Substitutions in a minibinder against O-acetylhomoserine sulfhydrylase

The target was O-acetylhomoserine sulfhydrylase / O-succinylhomoserine sulfhydrylase from Alphaproteobacteria.

Target sequence: MDYSDEHLRDVLKSTKVIACVGVSTNPVRPSYYVARYLTLKGYTVIGVNPGHAGKTLFGQTIAASLSDIPDTANVDMVDIFRRPEAVPGIVDEAIATLPHLRTIWMQIGVIHAEAAQKAESAGLTVIQNRCPKIEYQRLFGELRMGGFNTGVISSKL

Starting binder sequence: RRGLTDAQLALGVLFADSDEEIIEYARELFRTRGLTFDPDNPADLELLRRLFDAIAEEIARNR

A model of the two together, with the target as the first chain:
Amino acid sequence: MDYSDEHLRDVLKSTKVIACVGVSTNPVRPSYYVARYLTLKGYTVIGVNPGHAGKTLFGQTIAASLSDIPDTANVDMVDIFRRPEAVPGIVDEAIATLPHLRTIWMQIGVIHAEAAQKAESAGLTVIQNRCPKIEYQRLFGELRMGGFNTGVISSKL
Amino acid sequence: RRGLTDAQLALGVLFADSDEEIIEYARELFRTRGLTFDPDNPADLELLRRLFDAIAEEIARNR
Repeated sequence: MDYSDEHLRDVLKSTKVIACVGVSTNPVRPSYYVARYLTLKGYTVIGVNPGHAGKTLFGQTIAASLSDIPDTANVDMVDIFRRPEAVPGIVDEAIATLPHLRTIWMQIGVIHAEAAQKAESAGLTVIQNRCPKIEYQRLFGELRMGGFNTGVISSKL
Repeated sequence: RRGLTDAQLALGVLFADSDEEIIEYARELFRTRGLTFDPDNPADLELLRRLFDAIAEEIARNR
């Protein structure tokens, strides 16, 4: 699964509202500090985890499920922090309940070819086995030597 | 956690069901590098994040 830098940039630039499925409130967990990083970069991040539903995280209430997120939130990406076996159910729910969805993003170590094909057949962009924090840092967080030709905008973190 | 690869340990940090299990995976990542992980030490948390990101890049390349 190779993605061009141009494609990954386009996905990250066009995204505004991310539902993070499997989010944690514990700072040790990647699902916590990735969500925090994305919030600091200007994304609206809505956590989804039945075990943490109702808690406030990064200015948003954690939802018990994707279907509990109101349509007016305009979720356009689902970022999945669940084991591959859980992915088909998450993709089915996302397609059924998120009218503005554009992208399914599966975290590092998360690959599911059948669920990816289903999401693509529904017209969604699918990224597998990638971390949006790592890709954002790589694509937007570095300055090139030589100064004036950098296309990367520095961010606060 | 002895005998696990860096990739397996990092996925353990990502997906373990309890905070104690996550700490055990993190301890093993540190131990194999001659380090001790203290979950209450902000410097160790930052090092863990950097280590996870480096291993995650290797996982993304199918290592």

All structures and binding outcomes here came from computed models of the complex, and none was measured.

The substitution F52L improved predicted binding over the starting design. In binder helix 3, the phenylalanine had rested on target P30, whereas leucine lay against target Y33. Binder V13 traded its contact with target P30 for a backbone hydrogen bond to R29, binder L48 reached target V28, and binder L14 left target Q107. The smaller side chain may have let the binder settle more comfortably. This mutant became the incumbent, the best design so far and the basis for further substitutions.

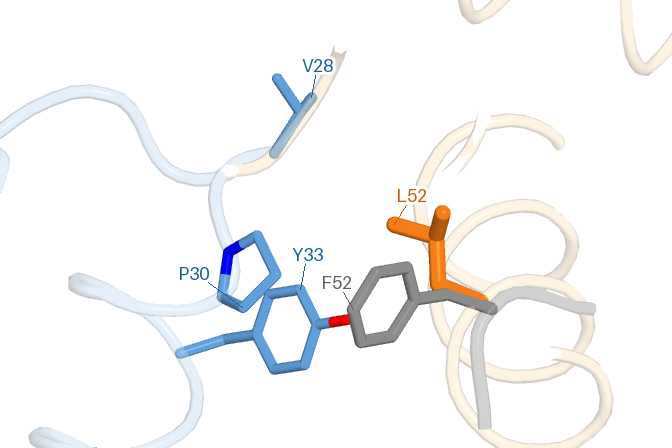
F52L near target V28, P30 and Y33, with the old side chain gray, the new one orange and target residues blue. Here and below, any dashes link polar atoms that lie close in one sampled model; only those that persist from model to model count as bonds in the text.

With F15D, predicted affinity fell far below the incumbent's. F15, in binder helix 1, had packed against target R82, R83 and V110, with a backbone hydrogen bond to R83. The mutant could not be placed reliably. Aspartate might seem a natural partner for arginines, but this patch probably needed the ring's broad surface.

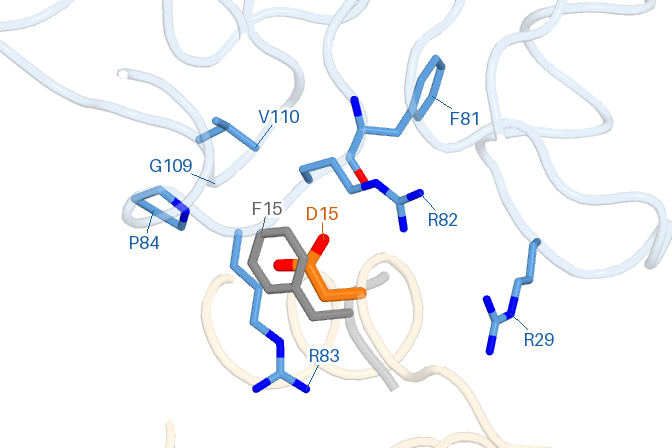
F15D among target residues including R82, R83 and V110.

Applied together, D19L and A56M were predicted to be very detrimental. Binder D19 had hydrogen-bonded to target N26, and binder A56 had sat against target I108. No dependable arrangement emerged for the mutant. A lost polar bond or crowding by methionine could each have been responsible.

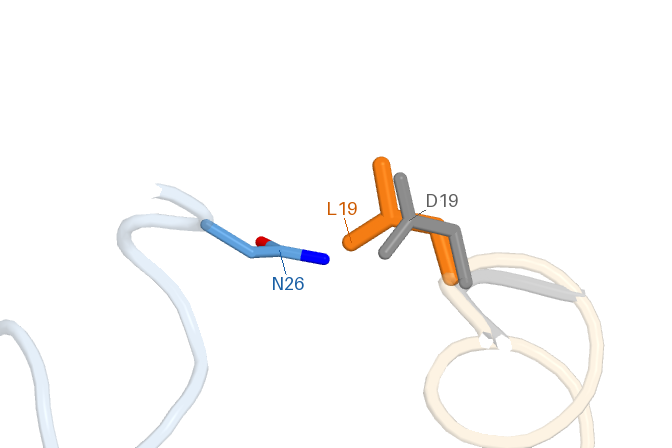
D19L beside target N26, with the mutant laid onto the earlier design's pose.

The binder bearing R63Y was expected to stick about as well as the incumbent. This terminal residue kept its backbone hydrogen bond to target M1, and tyrosine added packing against target I111 and N129. The extra contact brought no clear benefit, and R63 stayed.

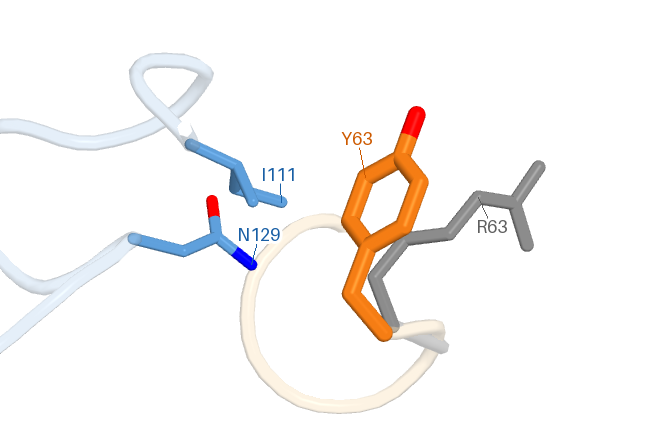
R63Y with target I111 and N129.

For E46Y, modelled binding was on par with the incumbent's. Neither side chain engaged the target steadily, which may explain the indifference, although binder I59 gained a backbone hydrogen bond to target N129. The substitution was not kept.

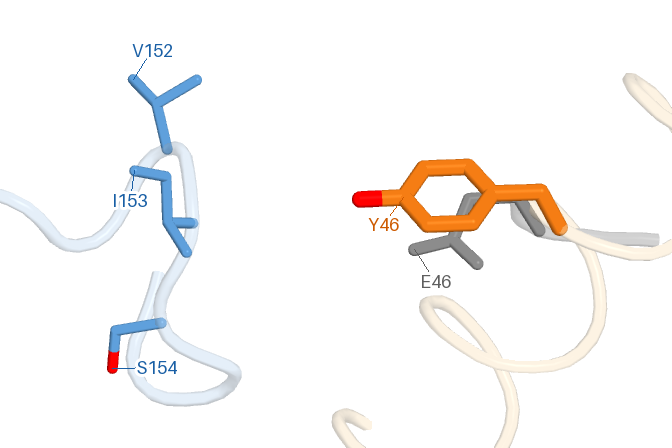
E46Y with target V152, I153 and S154.

R49E was favorable for predicted binding. Arginine, in binder helix 3, had leaned on target Y33. Glutamate preserved that contact, packed against target K133 and formed salt bridges with target R36 and K133, suggesting that a negative charge suited these basic neighbors better. Binder V13, I22 and F37 also picked up contacts with target V28. This mutant, carrying F52L and R49E, became the incumbent.

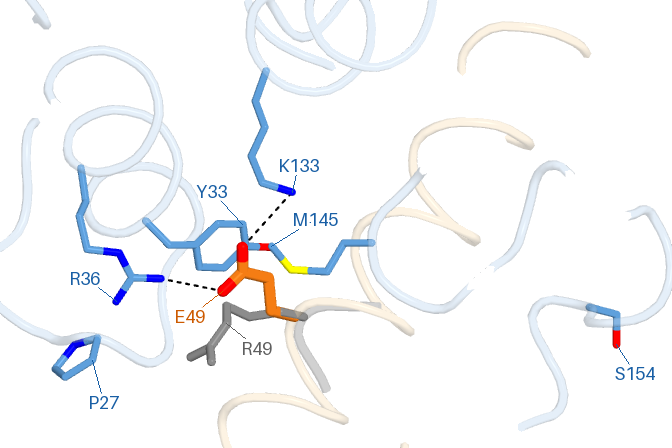
R49E among target residues including Y33, R36 and K133.

When D53P was introduced, computed binding worsened sharply. Binder D53 had formed a salt bridge with target K133 and touched I134, but the mutant had no trustworthy docked position. Proline removed the charge and, lacking a backbone amide hydrogen, probably disturbed helix 3 too.

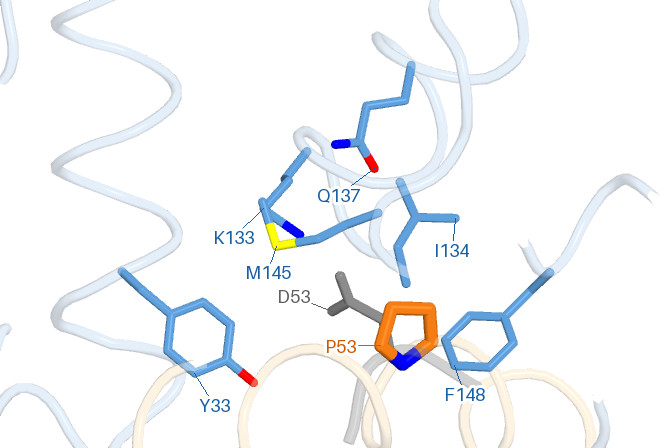
D53P near target Y33, K133 and I134, with the mutant laid onto the earlier design's pose.

D53E neither raised nor lowered predicted affinity appreciably. Glutamate retained the salt bridge to target K133 and the contact with I134, while adding packing against target Y33 and K133. The charge seemed to matter more than side-chain length, and the incumbent kept D53.

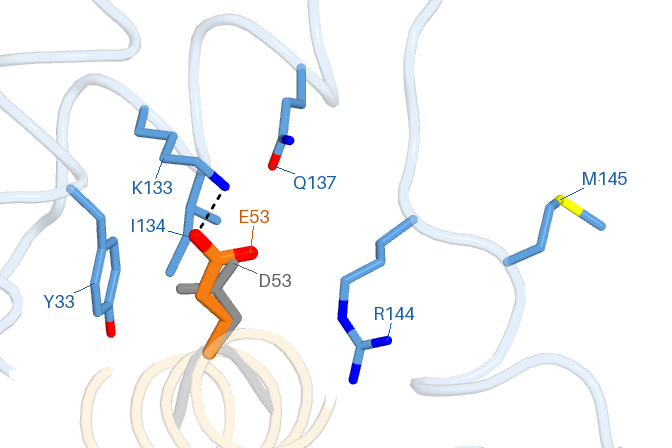
D53E among target residues including Y33, K133 and I134.

The pair E49R and E58Q was predicted to harm binding. Restoring arginine at binder position 49 left the contact with target Y33 but removed the salt bridges to R36 and K133. Binder position 58 lost its hydrogen bond to target S155, and binder V13 left target V28. The earlier R49E result pointed to the charge reversal as a likely cause, though E58Q may have contributed.

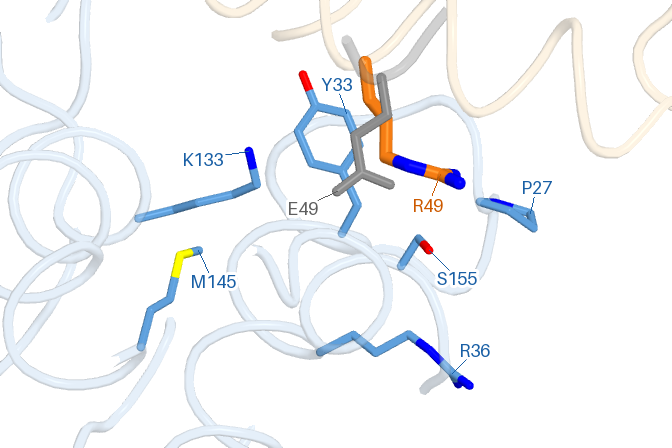
E49R among target residues including Y33, R36 and K133.

The mutant carrying R50V and E57Q held the target about as well as the incumbent in the models. Binder position 50 still touched target F148, and position 57 still touched target I134, while binder L45 gained contact with target P27. Neither original charge appeared essential, and the incumbent was unchanged.

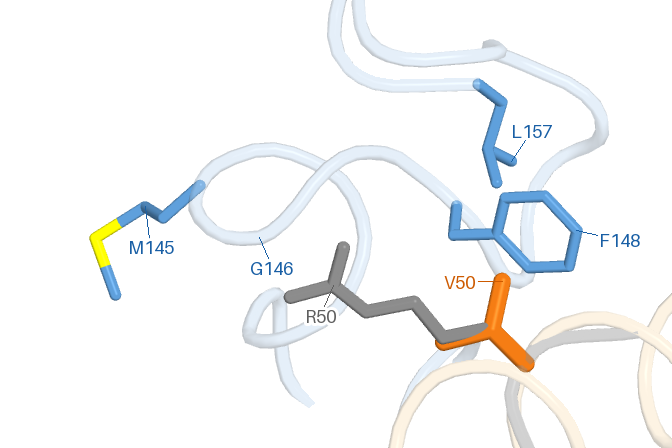
R50V with target M145, G146, F148 and L157.

For R33Q with L52Y, expected binding was far weaker than the incumbent's. Binder position 33 only grazed the target, at S155 before and I153 afterward. Tyrosine at 52 met target P30 as well as Y33, and binder V13 lost target V28. A ring at 52 may again have fitted poorly, but the two substitutions were not tested apart.

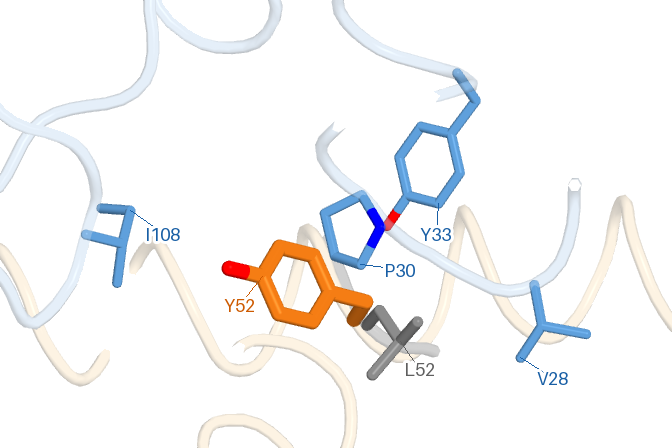
L52Y with target V28, P30, Y33 and I108.

D53L was unfavorable for predicted binding. Leucine gave up the salt bridge to target K133 and lay against target I108, R130 and I134 as the binder shifted. Binder V13 and L14 lost their backbone hydrogen bonds to target R29, although binder D17 gained one. The acid had plausibly helped hold the binder in register, a job that nonpolar packing did not take over.

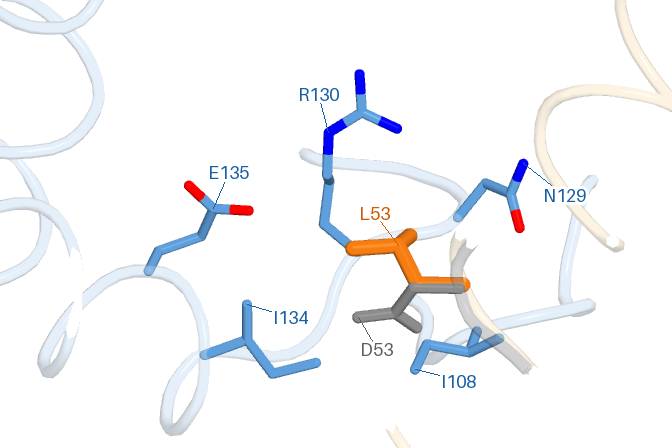
D53L near target I108, R130 and I134, with the old binder laid onto the new pose.

With A26K, modelled binding worsened greatly. Both alanine and lysine at this position in binder helix 2 merely brushed target V28, yet binder V13, I22 and F37 all lost their contacts with that valine. A long, charged side chain may have disrupted the nonpolar cluster around it.

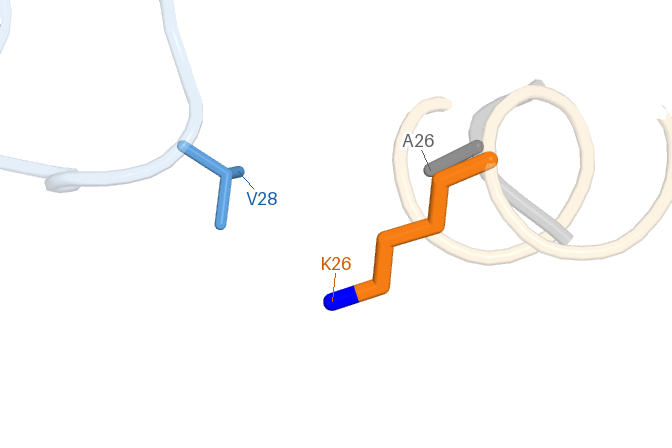
A26K beside target V28.

Combining E49W and D53Q lowered predicted affinity severely. Tryptophan spread across target P30, Y33, V34, I108, C131 and I134, and glutamine touched target I108 and I134, but the salt bridges to target R36 and K133 vanished. The binder shifted, with its V13 and L14 again losing their bonds to target R29. Extensive new packing apparently could not compensate, although neither substitution could be blamed alone.

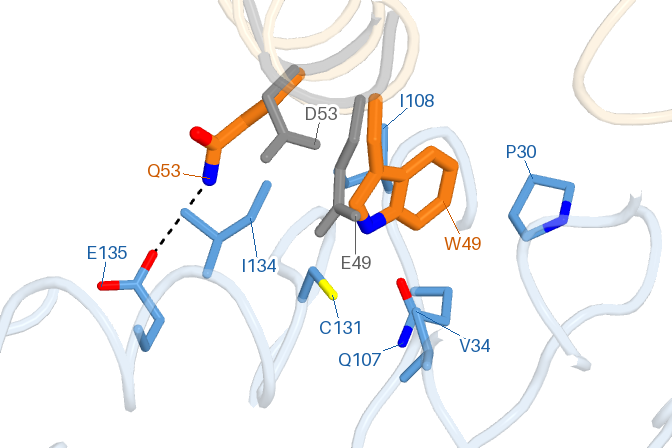
E49W and D53Q near target P30, I108 and I134, with the old binder laid onto the new pose.

A60D was predicted to be strongly detrimental. Alanine, near the end of binder helix 3, had nestled against target R130. Aspartate formed a salt bridge with that arginine but also came close to target E135. Repulsion between the acids, perhaps with the cost of shedding water, seems to have outweighed the attraction.

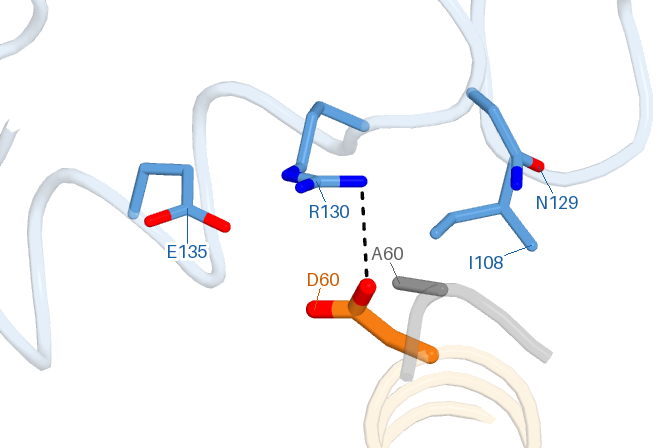
A60D with target I108, N129, R130 and E135.

The binder bearing E57W was expected to bind much like the incumbent. Tryptophan kept the contact with target I134 and also reached target R138. The position appeared to tolerate bulk without rewarding it, and E57 stayed.

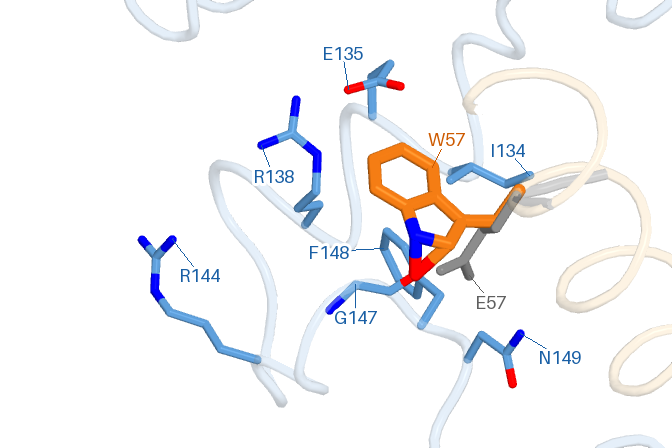
E57W among target residues including I134 and R138.

For L52H, computed binding was much weaker than the incumbent's. Where leucine had packed against target Y33, histidine hydrogen-bonded to it and rested on target P30. Despite some new contacts elsewhere, binder V13 lost both its packing with target V28 and its backbone bond to R29. As with phenylalanine and tyrosine, a flat ring seemed less suitable here than leucine.

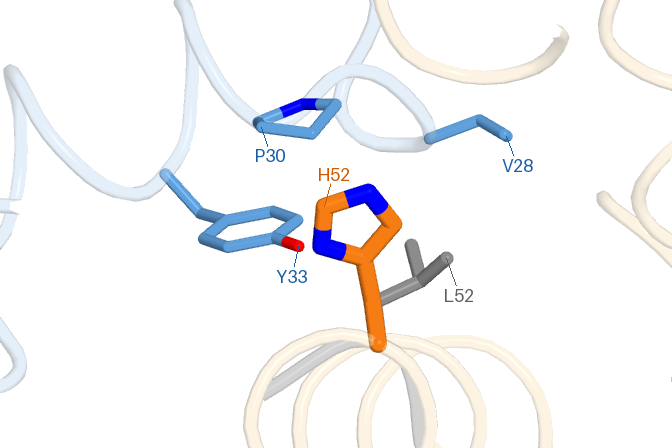
L52H with target V28, P30 and Y33.

Together, I22A and R63Q were favorable for predicted binding. In binder helix 2, alanine kept isoleucine's contact with target R29 but gave up V28. Glutamine lay against target I111, whereas the incumbent's arginine had only skimmed target N129. Binder S18 gained a backbone hydrogen bond to target R29, and binder D19 gained a salt bridge to R29 and packing against target N26. A smaller residue at 22 may have let this region approach more closely, but neither substitution was isolated. Both were kept.

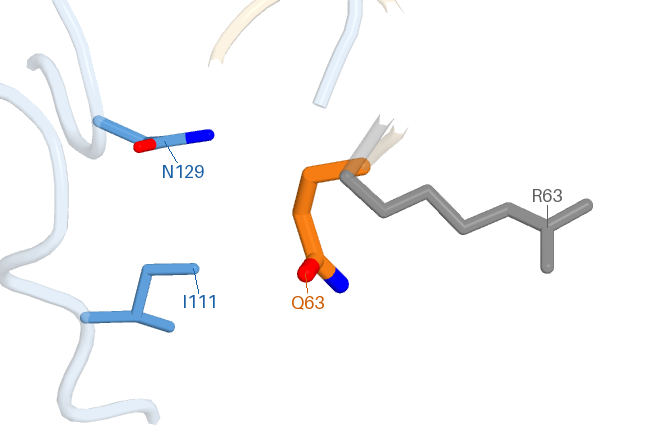
R63Q with target I111 and N129.

The best design overall carried I22A, R49E, F52L and R63Q. It was predicted to bind far better than the start, with a confidently modelled interface.

Final binder sequence: RRGLTDAQLALGVLFADSDEEAIEYARELFRTRGLTFDPDNPADLELLERLLDAIAEEIARNQ

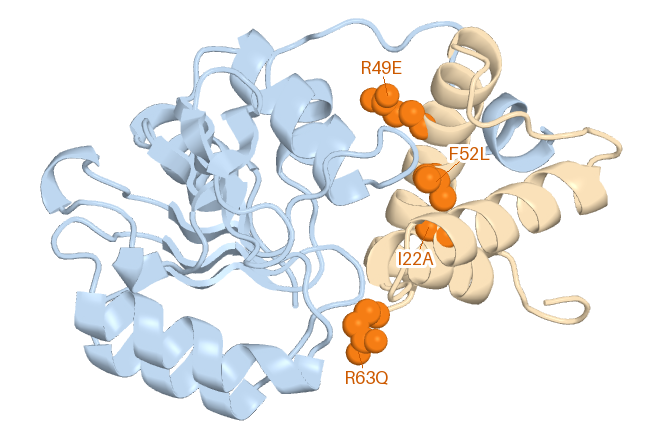
The whole final complex, with the target pale blue, the binder pale orange and side chains that differ from the start as orange spheres.

The predictions favored a binder that gripped the target stretch from N26 to P30. Binder V13, I23, F37, L45 and L48 gave target V28 nonpolar surroundings, while binder D19 and backbone hydrogen bonds from V13, L14, A16 and S18 held target R29. Binder F15 supplied an aromatic surface for target R82, R83 and V110. Along binder helix 3, the models preferred acids at 49 and 53 facing target K133, leucine at 52 against target P30 and Y33, and alanine at 60 against target R130. Binder positions 46, 50 and 57 tolerated the changes tried.

The predictions argued against rings at binder position 52, loss of the acid at 49 or 53, proline within helix 3, lysine in place of the small A26, and aspartate at 15 or 60. Added contacts were a poor guide to predicted binding when they came at the expense of the hold on target V28, R29 or K133.